User: What is the target, and where does the binder sit on it?

Advisor: It is a T9SS type A sorting domain-containing protein from Zobellia galactanivorans, possibly just one domain of it. The site spans strands and neighboring loops that offer methionine, isoleucine and tyrosine side chains alongside some polar groups.

User: The binder is a nanobody of 121 residues.

Target: MEAHPILGRDIYPNPVLDGILYLEGIDADTKNISIYSMMGYRVKSWVPDTSTKTPSIDLGQLDTGTYIMVIESNKRKIIKMIYKV

Starting binder: QVQLVESGGGLVQAGGSLRLSCAASGYTSGLLSMGWFRQAPGKEREGVAAMDIFRGRTLYADSVKGRFTISRDKGKNTVYLQMDSLKPEDTATYYCAAMYLSSSGDLEMHWGQGTQVTVSS

Co-folded model of the target and the binder:
């Protein structure tokens, strides 16, 4: 399975304007999502509620900056760059 | 695989300045960010500064904000750390680091060999 560093249309809005990020189209068997700072520190980790069509996450506690999100399922690992304003 | 080569370390008196550089070479298409860590003897390695390769946003440790500046050459995979108003507590081995997406899709941290910065009082 290939990880994809390119920003996806399934994660929005990006840039994150109001702290809420929506996760459309992630695998139903997603087992973990992690967010890393540009220094590689993991700043957030959780298991998404995939019973909804578009789970969301509140990133309001994160400072303005660039982050790297890793979405892991049994099938694949997806990597997205997240820009928080 | 990416190679990171840093230079610019040395001995400097407190209040002085140094500029570190780090060049990334080899297979560089997976680079996401570059930056600097440091480690003093008996201490854990700590992040100092980082820059996102695409938009150029920066991140600094609180202990260096206002004194250190990370920058890059456009068109090259080289980052610099300008270190001003140096203090004895900045003495450490400084490592260039990159967050890197490997060809197999793994997110990895890659490290240079390190360069010594010694600040005398």
């Amino acid at each position: 399975m290939e990880a994809h560093p390119i920003l996806g249309r399934d994660i929005y809005p990006n840039p994150v304007l109001d702290g809420i990020l929506y996760l459309e189209g992630i695998d139903a068997d997603t087992k973990n999502i992690s967010i890393y700072s540009m220094m590689g520190y993991r700043v957030k980790s959780w298991v998404p509620d995939t019973s909804t069509k578009t789970p969301s996450i509140d990133l309001g506690q994160l400072d303005t900056g660039t982050y790297i999100m890793v979405i892991e399922s049994n099938k694949r690992k997806i990597i997205k760059m997240i820009y928080k304003v | 695989q990416v190679q990171l080569v840093e230079s610019g370390g040395g001995l400097v008196q407190a209040g002085g300045s140094l500029r570190l550089s780090c060049a990334a070479s080899g297979y560089t298409s997976g680079l996401l960010s570059m930056g600097w860590f440091r480690q003093a003897p008996g201490k854990e390695r700590e992040g100092v500064a980082a820059m996102d390769i695409f938009r150029g946003r920066t991140l600094y440790a609180d202990s260096v904000k206002g004194r250190f500046t990370i920058s890059r050459d456009k068109g090259k995979n080289t980052v610099y750390l300008q270190m001003d108003s140096l203090k004895p507590e900045d003495t450490a081995t400084y490592y260039c680091a990159a967050m890197y997406l490997s060809s197999s899709g793994d997110l990895e941290m890659h490290w240079g060999q390190g360069t010594q910065v010694t600040v005398s009082s």

How should I read the results?

Advisor: Every structure and binding effect here comes from computation, not measurement. Numbering is sequential along each chain and follows no antibody scheme. All substitutions are in the binder, and each mutant is compared with the reference, the best design so far.

User: L59 in CDR2 rests against target M39. Would L59F help or hurt the predicted interaction?

Advisor: Hurt, badly. The mutant has no reliable modelled pose, so its contacts cannot be read. A rigid phenyl ring may be too bulky for the space beside M39.

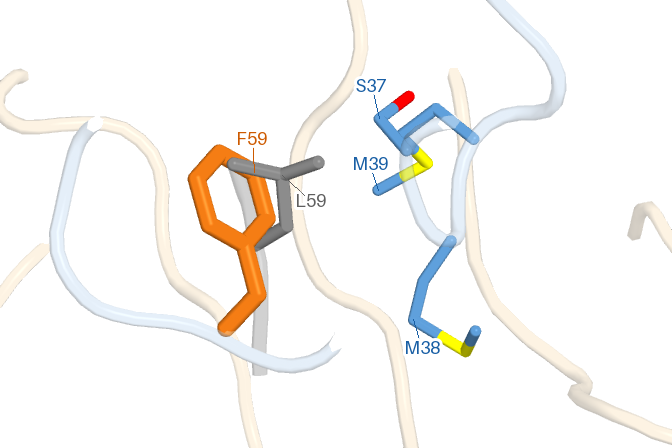
L59F near target S37, M38 and M39, with the old side chain gray, the new one orange and target residues blue. These views use one predicted model apiece and draw its polar contacts as dashes; only those that persist from model to model count as bonds in the text.

User: R55 in CDR2 lies against target Y83, and D106 in CDR3 forms a salt bridge with target K77. Do R55Y and D106Y together push the expected affinity up or down?

Advisor: Down. Y55 meets target M81 and binder R57 takes up Y83, while Y106 only grazes K77. Losing the charge pair is a plausible cost, though the two effects cannot be separated.

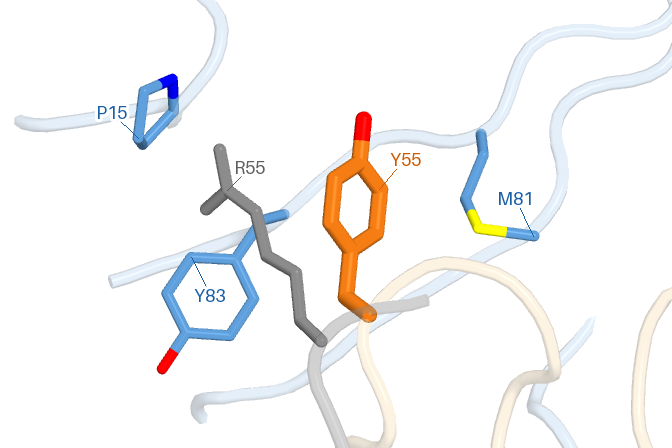
R55Y with target P15, M81 and Y83.

User: F54 in CDR2 leans on target M81. Evaluate F54L: better binder, worse binder, or equivalent?

Advisor: A worse binder, by prediction. L54 just brushes target Y83, and packing is also lost between binder S33 and target M38, and binder L101 and target P5. Aromatic rings pair well with methionine, and leucine probably lacks the reach to do the same job.

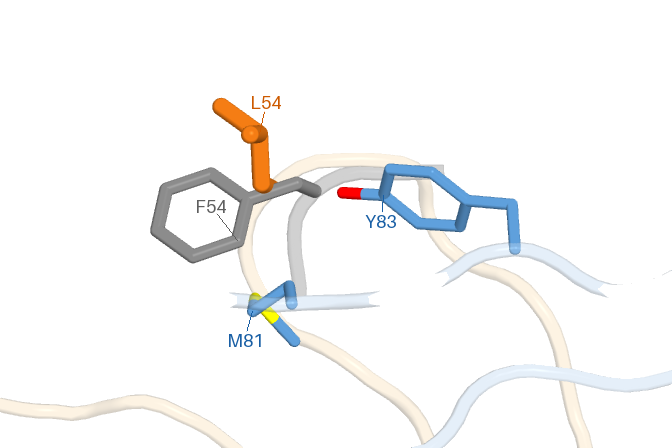
F54L beside target M81 and Y83.

User: D52 in CDR2 touches target M38 and T66 and hydrogen-bonds to the latter. Does D52S impair binding?

Advisor: Yes, predicted binding is severely impaired, and no dependable pose emerges. Serine is shorter and uncharged, so it may be unable to replace the carboxylate as a partner for T66.

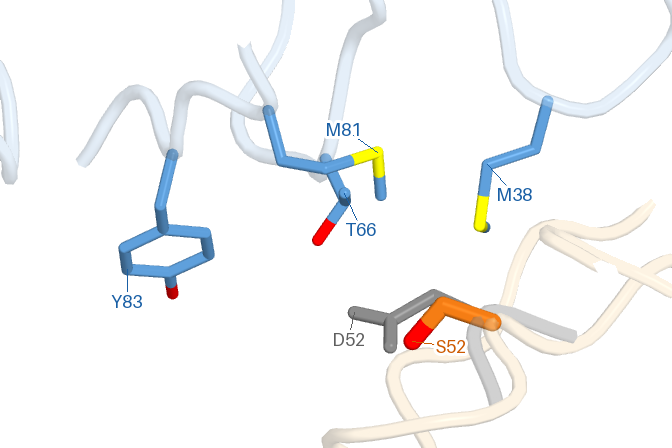
D52S among target M38, T66, M81 and Y83.

User: Explain what R55V with L59F does to binding, given that R55 contacts target Y83 and L59 contacts target M39.

Advisor: The pair greatly weakens computed binding and leaves the binder's placement uncertain. L59F does that by itself, so this says little about valine at 55.

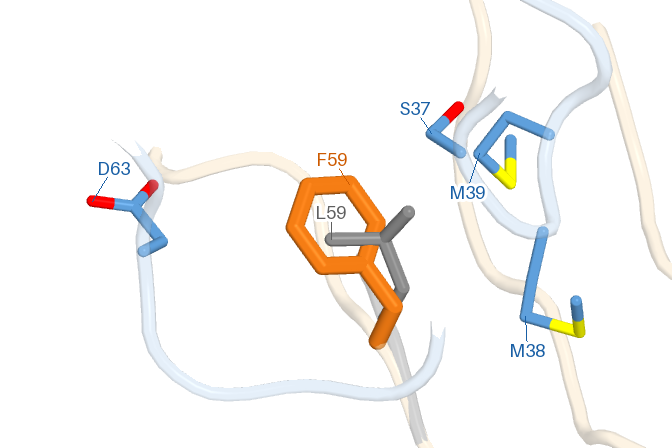
L59F with target S37, M38, M39 and D63.

User: A50 in CDR2 sits against target M38. Is A50F an improvement or a regression over the reference?

Advisor: A large predicted regression, with no trustworthy pose. If alanine's methyl already reaches the target, there is probably no room for an added ring.

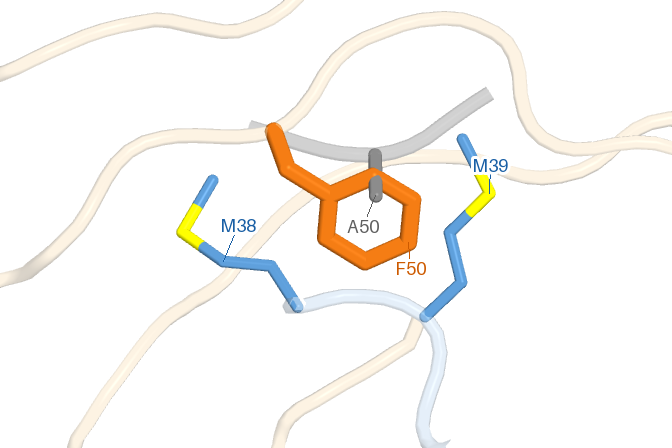
A50F next to target M38 and M39.

User: D52 hydrogen-bonds to target T66, and R57 in CDR2 to the backbone of target K84. Would D52H with R57N help or hurt?

Advisor: They are predicted to hurt greatly, and the complex cannot be modelled with confidence. The D52S result makes the missing aspartate a suspect, but this mutant isolates neither substitution.

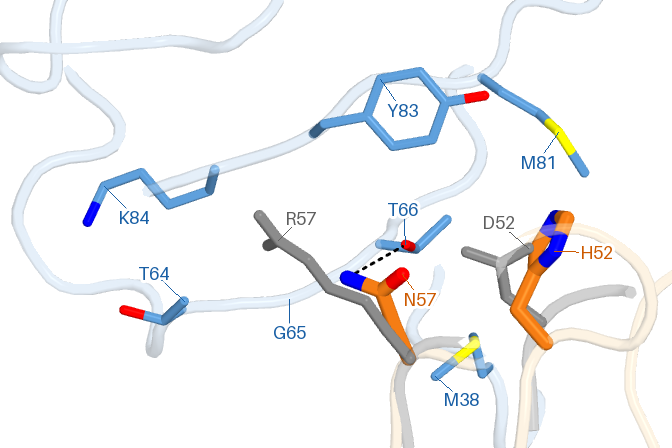
D52H and R57N amid target M38, T66, M81, Y83 and K84.

User: M109 in CDR3 only skims target M39 and G40. In your opinion, does M109W push affinity up or down?

Advisor: Down, as computed. W109 does settle against both residues, but binder S33 stops packing against target M38. The large indole may gain its contacts by disturbing the fit nearby.

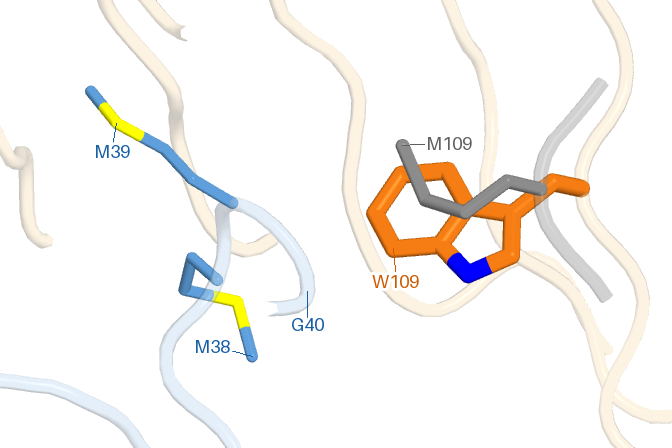
M109W by target M38, M39 and G40.

User: S33 in CDR1 touches target M38 and hydrogen-bonds to its backbone, while S103 in CDR3 has no lasting target contact. Evaluate S33I with S103P: better, worse, or equivalent?

Advisor: A better predicted binder, and both substitutions enter the reference. I33 gives up the hydrogen bond and nestles against target M38 and I68, while P103 still makes no consistent contact. Binder L59 gains M38, though binder L32 loses I68 and M99 loses M38. Isoleucine plausibly suits this nonpolar patch, but proline could also contribute by stiffening CDR3.

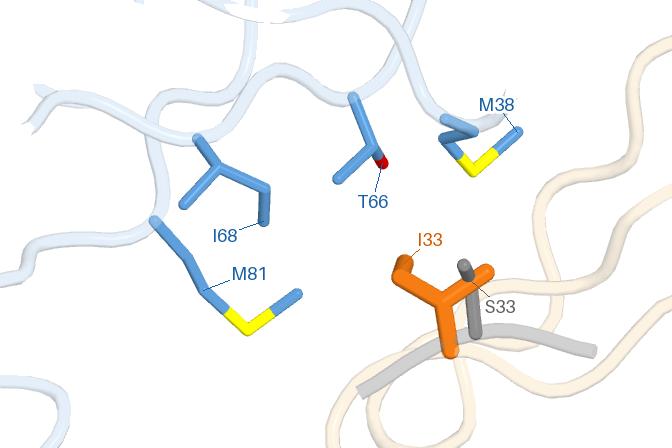
S33I with target M38, T66, I68 and M81.

User: In this reference, D52 bonds to target T66, and L107 in CDR3 covers target I68 and I79. Does D52Q with L107I impair binding?

Advisor: Yes, modelled binding drops sharply, with no convincing pose. Glutamine lengthens the side chain at 52 and removes its charge, while isoleucine moves the branch at 107 toward the backbone. Either could spoil a close fit.

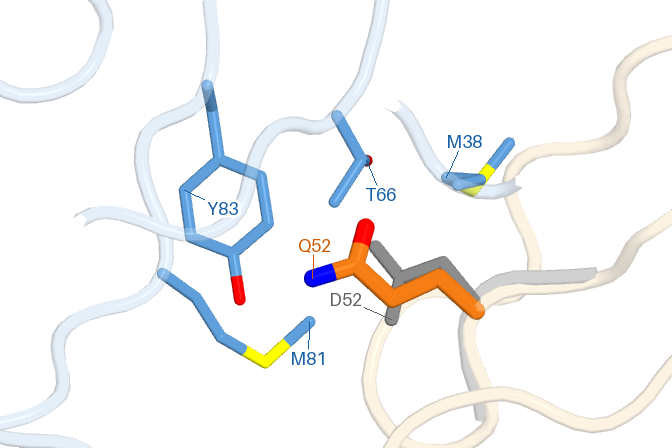
D52Q, overlaid on the earlier design's pose, with target M38, T66, M81 and Y83.

User: I33 contacts target M38 and I68. Explain what the reversion I33S does to binding.

Advisor: It impairs predicted binding. Serine recovers its bond to the M38 backbone, and binder L32 and M99 regain earlier contacts, but L59 loses target M38 and L107 loses target I79. Since P103 remains, this isolates a benefit from I33, which stays. Nonpolar packing appears to be worth more here than the hydrogen bond.

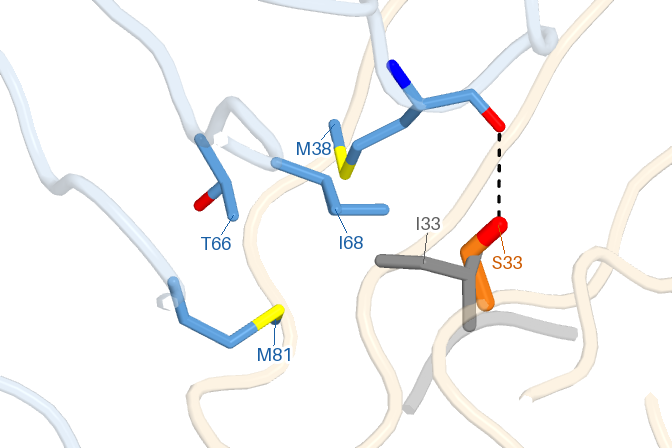
I33S with target M38, T66, I68 and M81.

User: R57 now lies against target G65 and hydrogen-bonds to the backbone of target G65 and K84. Is R57N alone an improvement or a regression?

Advisor: An improvement in predicted binding, so it joins the reference. N57 hydrogen-bonds to target T66, which is also D52's partner, while binder A50 loses contact with target M39. A short amide may cost less to hold in place than a flexible arginine. This also points toward D52H as the problem in the earlier pair, although the background differs.

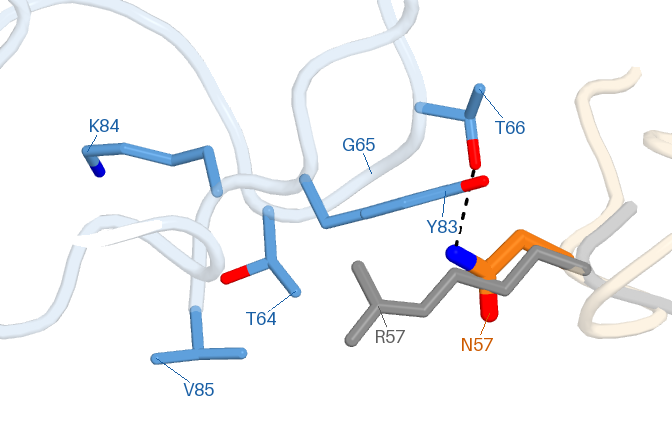
R57N near target T64, G65, T66, Y83, K84 and V85.

User: R55 rests on target P15 and Y83, and T58 in CDR2 hardly reaches target M38. Would R55L with T58I help or hurt?

Advisor: Hurt, according to the prediction. L55 keeps Y83 but not P15, and I58 remains at the fringe of M38. The pair seems to add hydrophobic surface without new packing, and neither can be blamed alone.

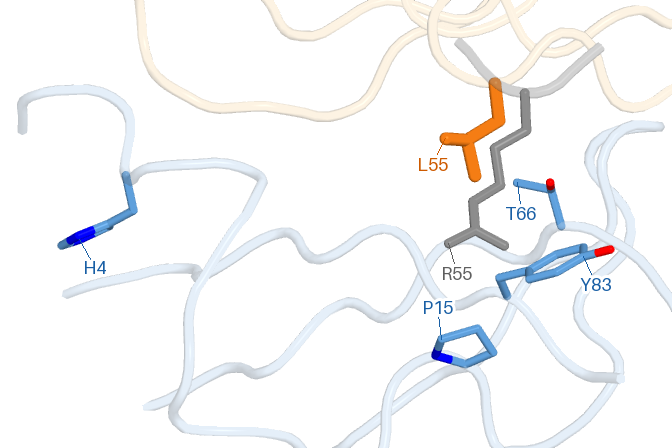
R55L with target H4, P15, T66 and Y83.

User: L101 in CDR3 contacts target I79. Does L101V move affinity up or down?

Advisor: Expected affinity goes up, and V101 is carried forward. It touches target P5 as well as I79. Binder L32 regains target I68, M99 regains target M38, and D106 re-forms its salt bridge with target K77. The smaller side chain may let the surrounding loops seat more closely.

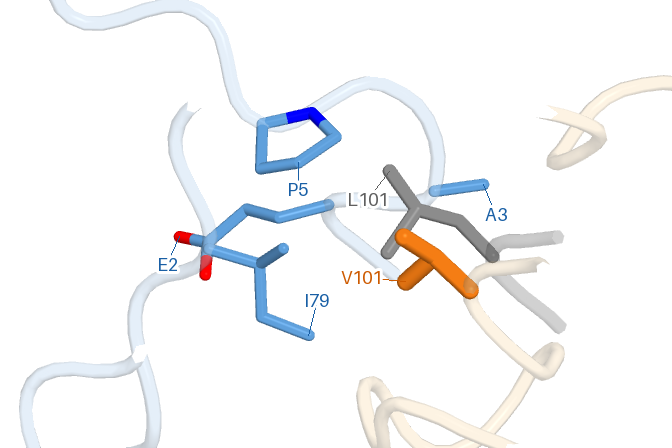
L101V beside target E2, A3, P5 and I79.

User: L32 in CDR1 lies across target I68 and M81. Evaluate L32F: better binder, worse binder, or equivalent?

Advisor: A far worse binder, as modelled. F32 keeps both partners, but binder L107 comes away from target Y36, I68 and V70. The extra bulk probably displaces CDR3 from the strands, even though the local contacts look preserved.

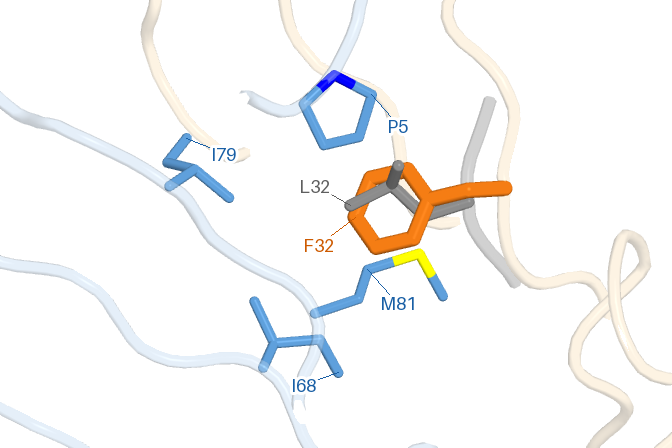
L32F among target P5, I68, I79 and M81.

User: I33 sits on target M38 and I68, and F54 on target M81. Does I33F with F54T impair binding?

Advisor: Yes, the predicted loss is large. F33 extends to target T66 and M81 as well, but T54 has no stable contact, binder D52 loses M81, and binder M99 loses M38 and I68. Crowding at 33 and the missing ring at 54 may both contribute, the latter in keeping with F54L.

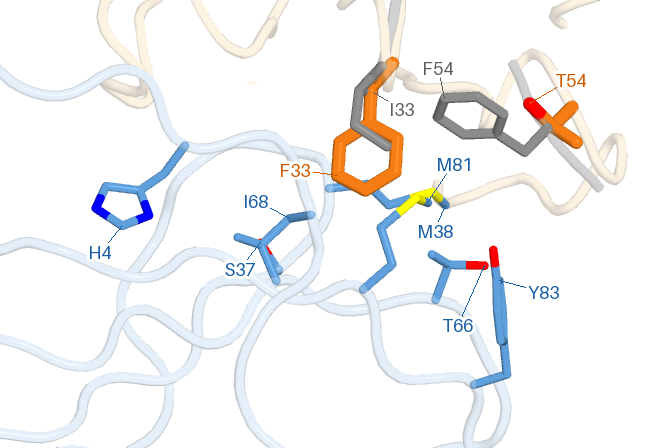
I33F and F54T with target M38, T66, I68, M81 and Y83.

User: R55 currently contacts target Y83. Explain what R55N does to binding.

Advisor: It leaves computed binding about unchanged, and the reference keeps R55. N55 makes only glancing contact with target T66 and Y83, and binder D52 loses target M81. Arginine's charge and its packing against Y83 therefore seem dispensable in this background.

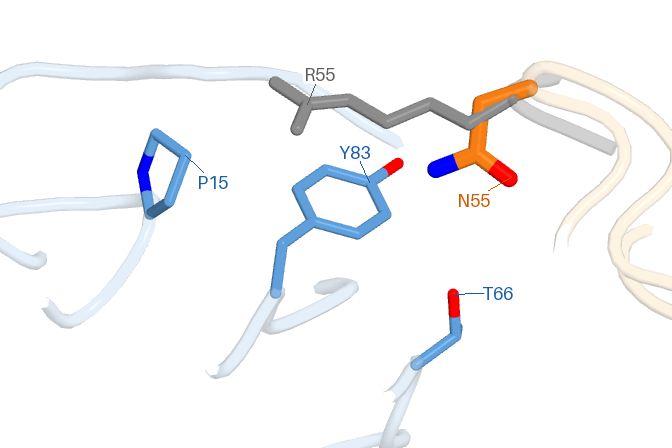
R55N near target P15, T66 and Y83.

User: D52 bonds to target T66 and touches target M81, while R55 meets target Y83. Is D52L with R55Q an improvement or a regression?

Advisor: A steep regression in the prediction, without a credible pose. Leucine resembles aspartate in shape, but its side chain cannot hydrogen-bond. As position 55 tolerates the similar asparagine, D52L is the likelier cause, though it is not isolated.

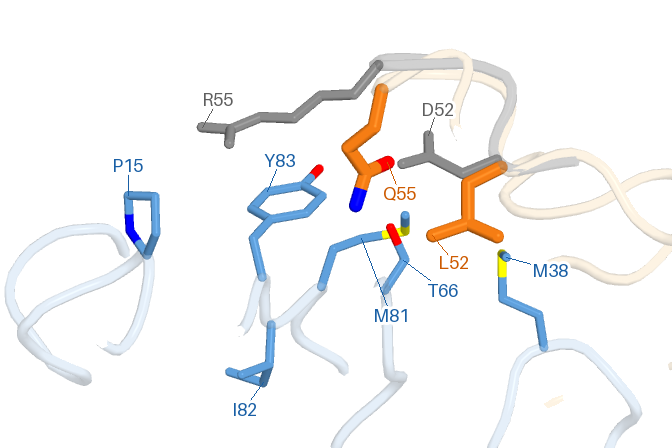
D52L and R55Q, overlaid on the earlier design's pose, with target P15, M38, T66, M81 and Y83.

User: Which design comes out best overall?

Advisor: The one carrying S33I, R57N, L101V and S103P. It is predicted to bind far better than the start, and its interface is modelled with confidence.

Final binder: QVQLVESGGGLVQAGGSLRLSCAASGYTSGLLIMGWFRQAPGKEREGVAAMDIFRGNTLYADSVKGRFTISRDKGKNTVYLQMDSLKPEDTATYYCAAMYVSPSGDLEMHWGQGTQVTVSS

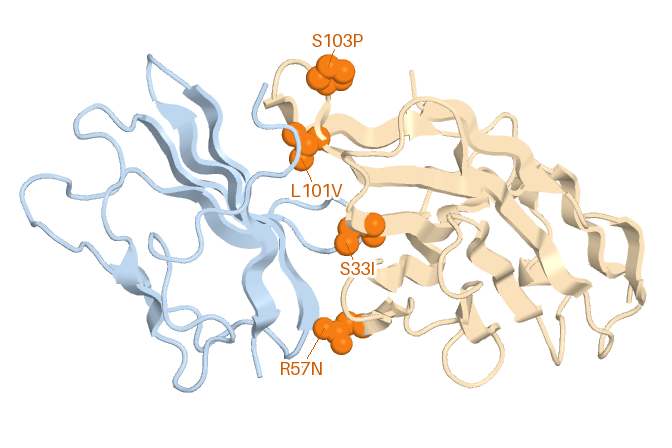
The whole final complex, with the target pale blue, the binder pale orange and the side chains that differ from the start as orange spheres.

User: What does this target want from a binder?

Advisor: The predictions favor closely sized nonpolar side chains over its methionines and strands. Binder L32, I33 and M99 surround target I68, with L32 also reaching M81 and the other two reaching M38. A small A50, a leucine at 59 and framework F37 cover target M38 and M39. An aromatic ring at 54 suits target M81, a compact valine at 101 suits target P5 and I79, and L107 spans target Y36, I68, V70 and I79.

Among polar contacts, they favor aspartate at 52 and asparagine at 57, both bonded to target T66. Every mutant replacing D52 is predicted to bind far worse, though only D52S changes it alone. D106 pairs with target K77 and seems worth keeping, position 55 accepts arginine or asparagine, and the value of P103 is unresolved.

They disfavor removing the ring at 54, returning to serine at 33, and putting large aromatics at 32, 50, 59 or 109. On this surface, a bigger side chain can keep or gain contacts of its own while costing other binder residues theirs.